# Side-chain edits in a minibinder against UPF0342 protein BR63_02195

The target is UPF0342 protein BR63_02195, from Clostridia. Its site is mainly helical, with exposed hydrophobic side chains among charged ones, and the 66-residue binder meets it through helices 1 and 3. All structures and changes in binding are computed, and none is confirmed by measurement.

Target sequence: MVYDKAHELAKALRFSPEYRQFKEAKEKISRNPESQKILEDFHKKQLEIQTMQMLGKEIPPEKMREYEKMSEILNYHPSVREFLQAEYKIAQMFADIQKILAEALDLELPKNE

Starting binder: SEEELRELYKEFAEKQVKKFGKRDDEGARKIVRAAKTLIEAVESGEGLDVIRFYRFEVINNYKRLQ

Predicted complex (target, then binder):
């Protein structure tokens, strides 16, 4: 049954090393206000740069230098770096799962009703 | 603060709807759909983890268009 397989997938994700790494890193950050602030600042800068890229704007060299400095700070805050890496890995897993489903159902073809 | 991040994610998504909402191609429609979902997640009070996953969807659809 399709839904039995969906539940098996959900269980596999919940017990995956990727999900465990994410939850552990998130817990460490929740106990450290400095790490929370660094994560917040990094997310803001990352989002600003991503917005400029998606709008087709060139990124000013000073903003790239600010991003690089912030990235260096992450070397001194491994729990924040671990969280960002784990978050990315989980997002890639979801994208891969969506691609598998789309290929199995030929959803990459036009879906005009 | 968490509220500041929520507003920034909403603004990010709104800018994508504005830029890509005028286009008629499937890639642009996927970006807009993902961005509207992100806006709704912020407005309904979803957690930041969920909001960031929807942000990845917006970005991934943009990359596929490139």

Each variant edits the working design, the best binder so far, and is compared with it.

## Ser1 to Glu, Arg52 to Ile, Arg55 to Phe and Phe56 to Tyr

Introducing these edits sharply lowers predicted affinity, and no reliable complex emerges. They remove Arg52's salt bridge to target Glu87 and Arg55's hydrogen bond to target Gln46, but their individual costs cannot be separated.

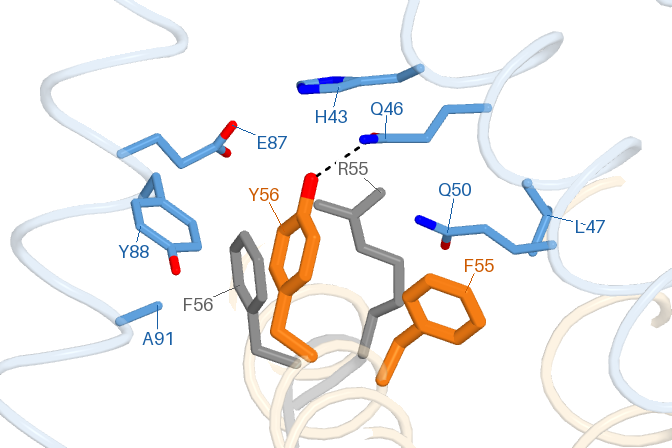
Arg55 to Phe and Phe56 to Tyr near target Leu47, Glu87 and Tyr88, with old side chains gray, new ones orange and target residues blue. In every panel, a dashed line is a polar contact in that particular model; the description keeps to bonds found in a majority of the models.

## Arg52 to Glu

For this variant, predicted binding deteriorates greatly, leaving the pose uncertain. Arg52 lies against target His43 and pairs with target Glu87, so reversing its charge probably turns attraction into repulsion.

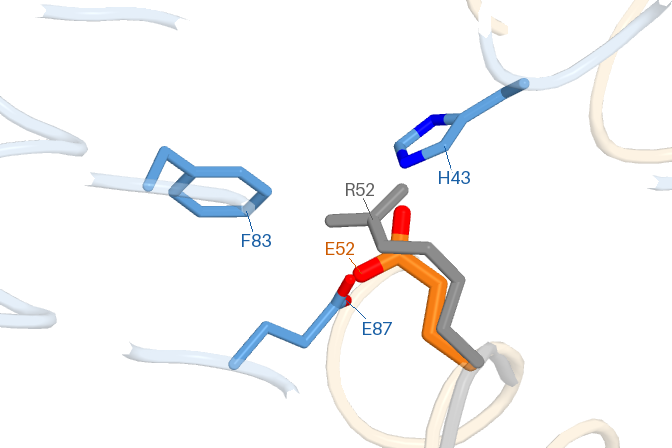
Arg52 to Glu, overlaid on the earlier pose, near target His43 and Glu87.

## Tyr62 to Arg

The predicted effect on binding is a large reduction, with no dependable pose. Tyr62, in helix 3, covers target Met54 and hydrogen-bonds to the backbone of target Gln53. A charged, flexible chain is probably a poor substitute for that ring.

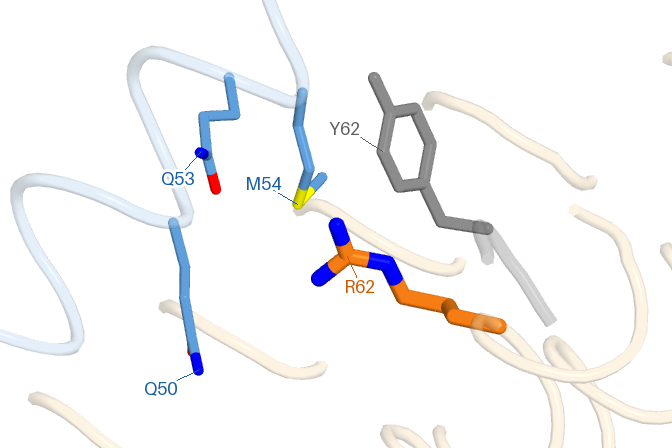
Tyr62 to Arg near target Gln53 and Met54.

## Phe12 to Arg, Lys19 to Arg, Phe53 to Leu and Tyr62 to Trp

These substitutions sharply lower predicted affinity, and the binder cannot be placed confidently. Phe12 normally rests on target Leu47, Thr51 and Met54, and Phe53 on target Ile90 and Phe94. Either hydrophobic patch could be disturbed.

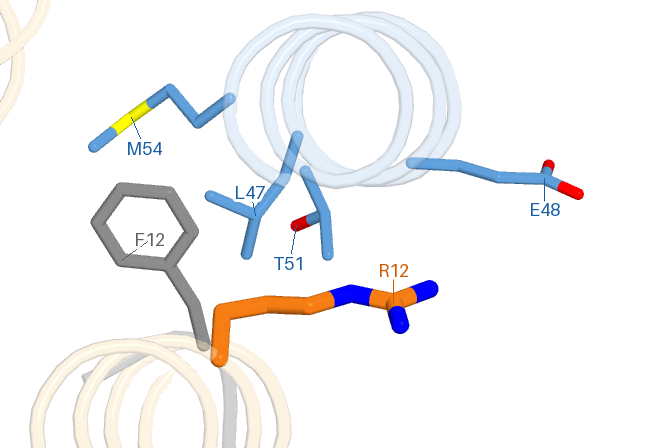
Phe12 to Arg, overlaid on the earlier pose, near target Leu47, Thr51 and Met54.

## Lys15 to Arg

Binding probably persists unchanged. Lys15 only grazes the target, whereas arginine packs against target Leu55. However, it also approaches the like-charged target Lys57, and binder Lys19 loses its hydrogen bond to the Leu55 backbone, so the changes may cancel.

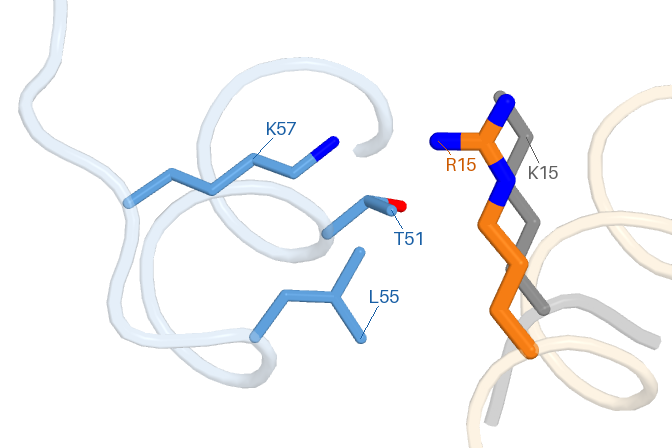
Lys15 to Arg near target Leu55 and Lys57.

## Phe56 to Leu

The computed effect on binding is a reduction. Phe56 spans target Glu87, Tyr88 and Ala91, while leucine reaches only Ala91. This broad surface seems to need more than a small hydrophobic side chain.

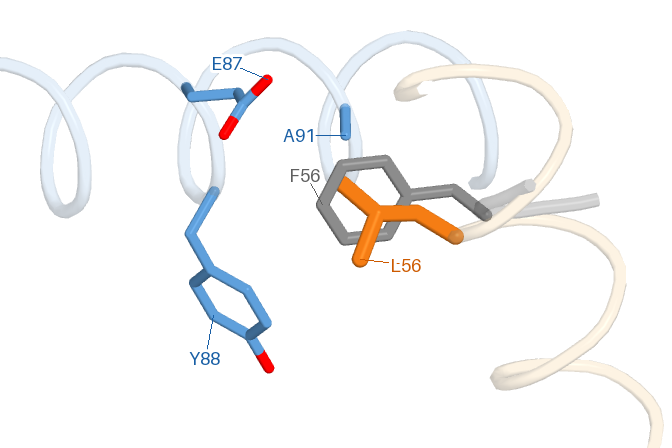
Phe56 to Leu near target Glu87, Tyr88 and Ala91.

## Gln16 to Met

Introducing this edit greatly raises predicted affinity, and it enters the working design. Gln16, in helix 1, contacts target Met54, and methionine extends that contact to target Leu55. A nonpolar chain likely suits these neighbors better than an amide, outweighing binder Lys19's lost hydrogen bond to the Met54 backbone.

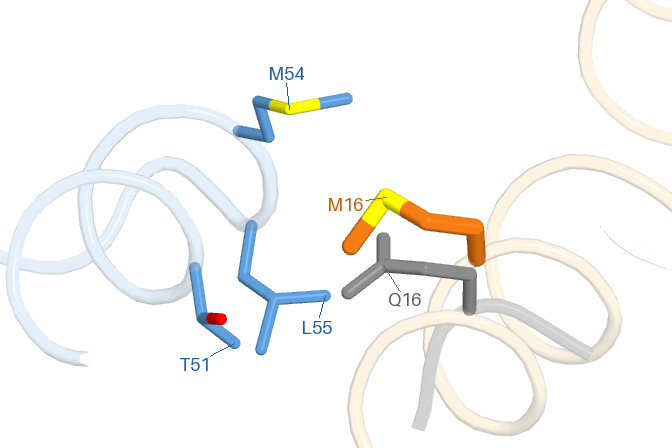
Gln16 to Met near target Met54 and Leu55.

## Glu2 to Ala, Asp25 to Trp, Phe56 to Tyr and Arg64 to Gln

For this variant, predicted binding deteriorates severely, without a trustworthy pose. Only Phe56 has substantial target contacts beforehand. Its new hydroxyl may fit poorly, but Tyr56 is never tested alone, and the other edits could affect the binder's fold.

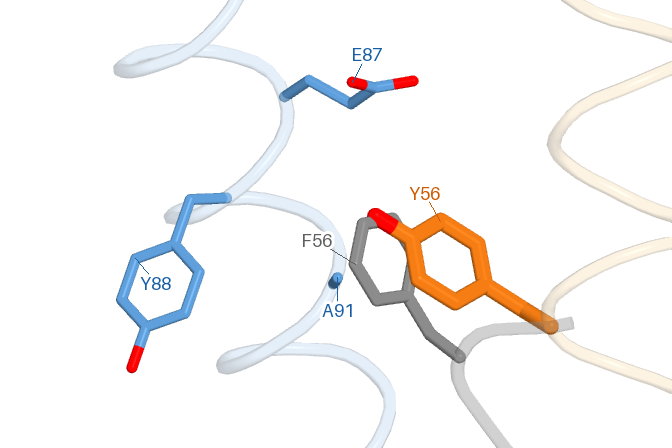
Phe56 to Tyr near target Glu87, Tyr88 and Ala91.

## Phe12 to Gln

The predicted effect on binding is neutral, and the edit is not adopted. Glutamine still packs against target Leu47 and Thr51, and trades the Met54 contact for a hydrogen bond to Thr51. Binder Arg55 also bonds to Thr51, so polar contacts may compensate for the missing ring.

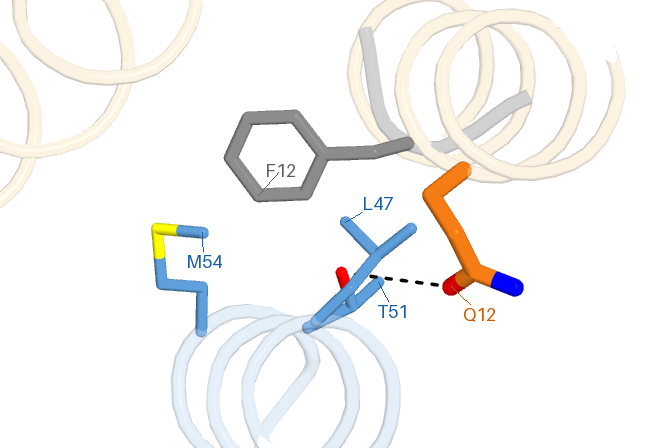
Phe12 to Gln near target Leu47, Thr51 and Met54.

## Glu4 to Asp, Leu5 to Val, Glu26 to Met and Tyr62 to Phe

With these edits, the binder keeps roughly its predicted affinity. The shorter Asp4 and Val5 both lose target Lys44, while Met26 gains target Leu109 and Phe62 still covers target Met54. Gains may offset losses, and the working design stands.

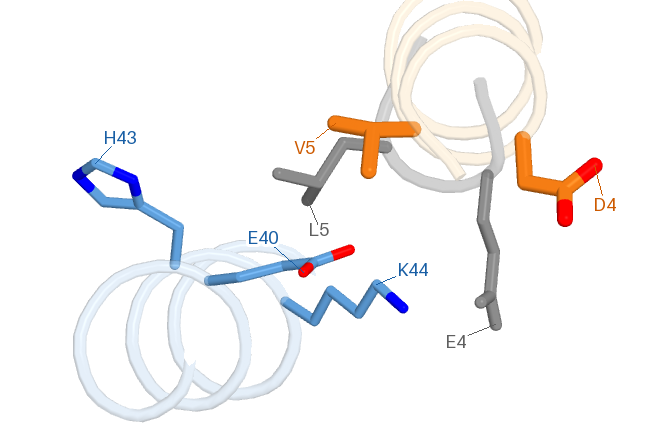
Leu5 to Val and Glu4 to Asp near target Glu40 and Lys44.

## Tyr9 to Glu

Predicted binding deteriorates greatly, and no convincing complex forms. Tyr9, in helix 1, packs against target Leu47, a nonpolar surface that probably accommodates a charge poorly.

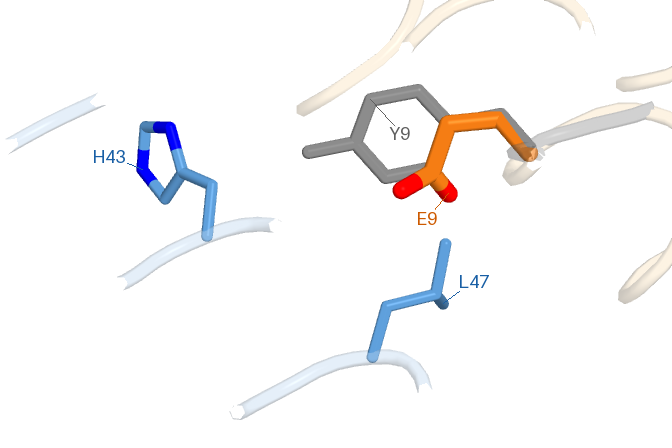
Tyr9 to Glu, overlaid on the earlier pose, near target His43 and Leu47.

## Tyr9 to Lys, Lys30 to Glu, Phe53 to Tyr and Tyr62 to Phe

The computed effect on binding is a large reduction. Lys9 hardly reaches target Leu47, and Tyr53 contacts target Phe94 in place of Ile90 and Ala91. The result fits a preference for uncharged packing at position 9, without isolating it.

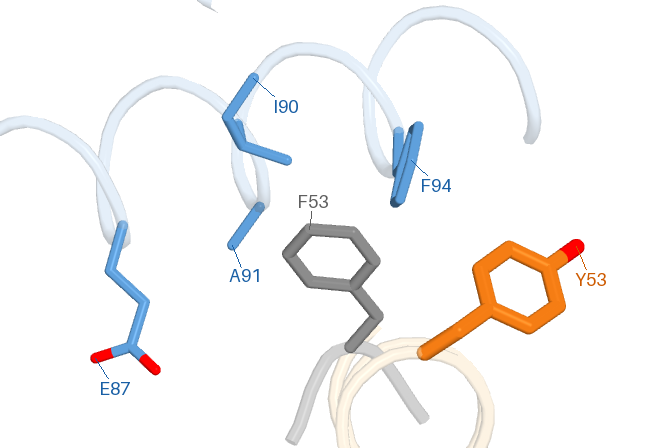
Phe53 to Tyr near target Ile90, Ala91 and Phe94.

## Leu5 to Met

Introducing this edit raises predicted affinity, and it joins Met16 in the working design. Methionine retains leucine's packing against target Glu40 and Lys44 and adds target His43, presumably through its longer reach.

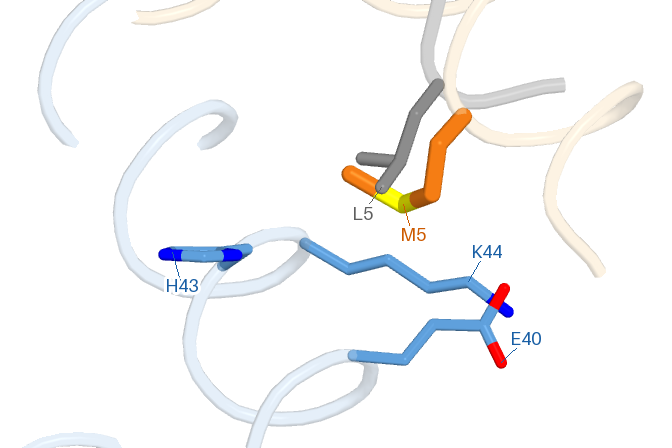
Leu5 to Met near target Glu40, His43 and Lys44.

## Met5 to Asp

For this variant, binding probably deteriorates. Aspartate forms a salt bridge with target Lys44, but gives up methionine's packing and sits near the like-charged target Glu40. The ion pair apparently cannot repay those costs.

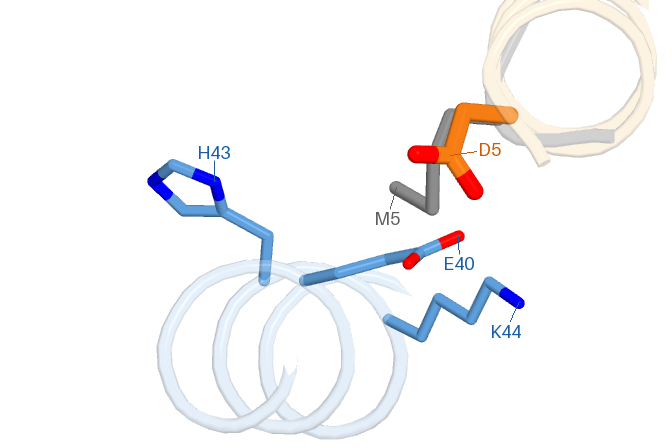
Met5 to Asp near target Glu40, His43 and Lys44.

## Phe20 to Tyr

The predicted effect on binding is neutral. Phe20 only brushes target Met54, and the added hydroxyl allows a hydrogen bond to that residue's backbone. The bond may merely replace one with water, and the edit is not adopted.

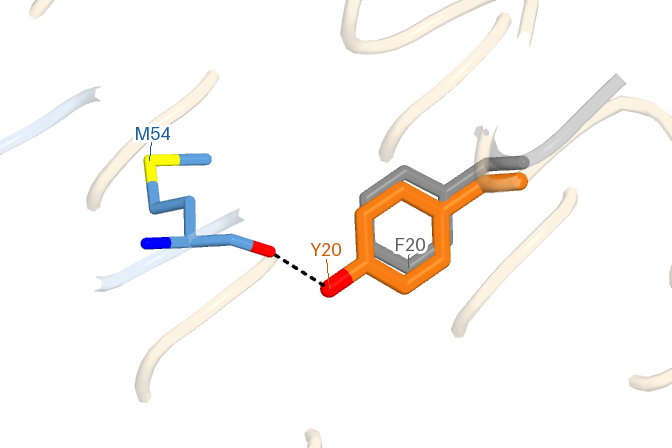
Phe20 to Tyr near target Met54.

## Arg55 to Thr

This substitution sharply lowers predicted affinity. Arg55 hydrogen-bonds to target Gln46, whereas threonine packs against target Leu47 in a different binding pose. Arginine's long polar side chain may help hold the binder's orientation.

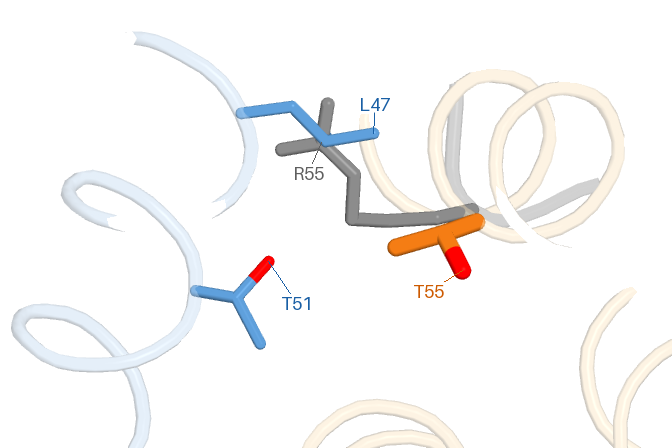
Arg55 to Thr near target Leu47 and Thr51, with the old binder overlaid on the new pose.

## Phe12 to Gln, Phe20 to Tyr, Val50 to Leu and Ile59 to Val

For this variant, binding probably improves, and all four edits are retained. Gln12 and Tyr20 again hydrogen-bond to target Thr51 and Met54, respectively. Leu50 reaches target Phe94, where valine has no steady contact, and position 59 shifts from target Gln50 to Met54.

Binder Tyr20, Arg23 and Asp24 also gain backbone-mediated hydrogen bonds with Asn112 in the target's tail, and binder Arg29 meets target Leu109. Gln12 and Tyr20 are each neutral alone, so the gain may come from the other edits or from the combination.

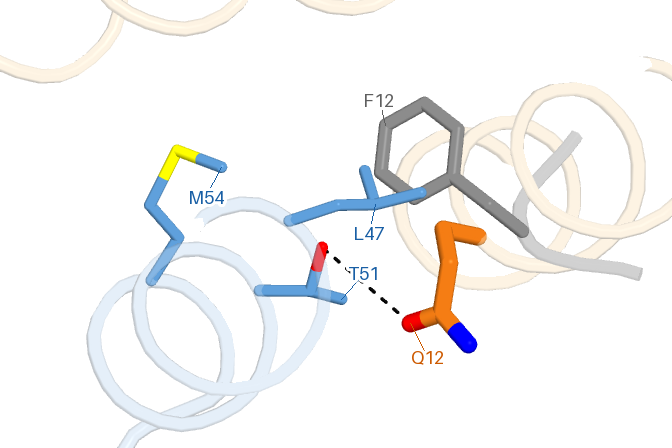
Phe12 to Gln near target Leu47, Thr51 and Met54.

## The final design

This last variant is the best overall, carrying Met5, Gln12, Met16, Tyr20, Leu50 and Val59. It is predicted to bind far better than the starting binder, with a confidently modelled interface.

Final binder: SEEEMRELYKEQAEKMVKKYGKRDDEGARKIVRAAKTLIEAVESGEGLDLIRFYRFEVVNNYKRLQ

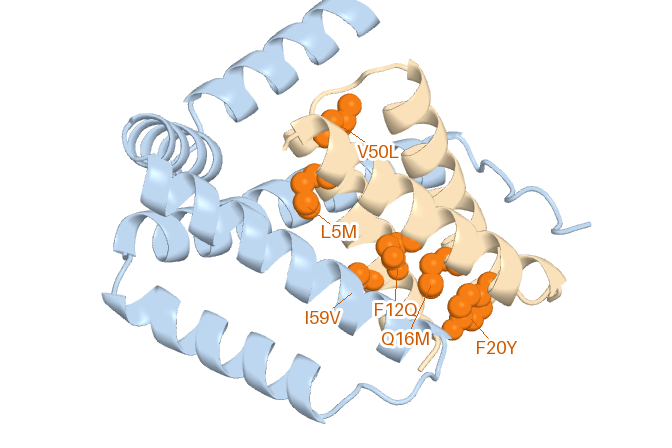
The final complex, with the target pale blue, the binder pale orange and side chains that differ from the start as orange spheres.

## What the target wants from a binder

The predictions favor flexible nonpolar side chains on helix 1: methionine at 16 against target Met54 and Leu55, and at 5 against target Glu40, His43 and Lys44. They favor aromatic packing by binder Tyr9 on target Leu47, Phe56 on target Tyr88 and Ala91, and position 62 on target Met54. Binder Phe53 and Leu50 cover target Phe94, though neither is tested alone.

Arginine is preferred at binder position 52, opposite target Glu87, and at 55, where it donates hydrogen bonds. Position 12 accepts phenylalanine or glutamine, and position 20 phenylalanine or tyrosine.

The models argue against acidic residues at binder positions 5, 9 and 52, arginine at 62, and smaller side chains at 55 and 56. An added hydrogen bond or salt bridge does not by itself ensure better predicted binding, especially when it costs packing.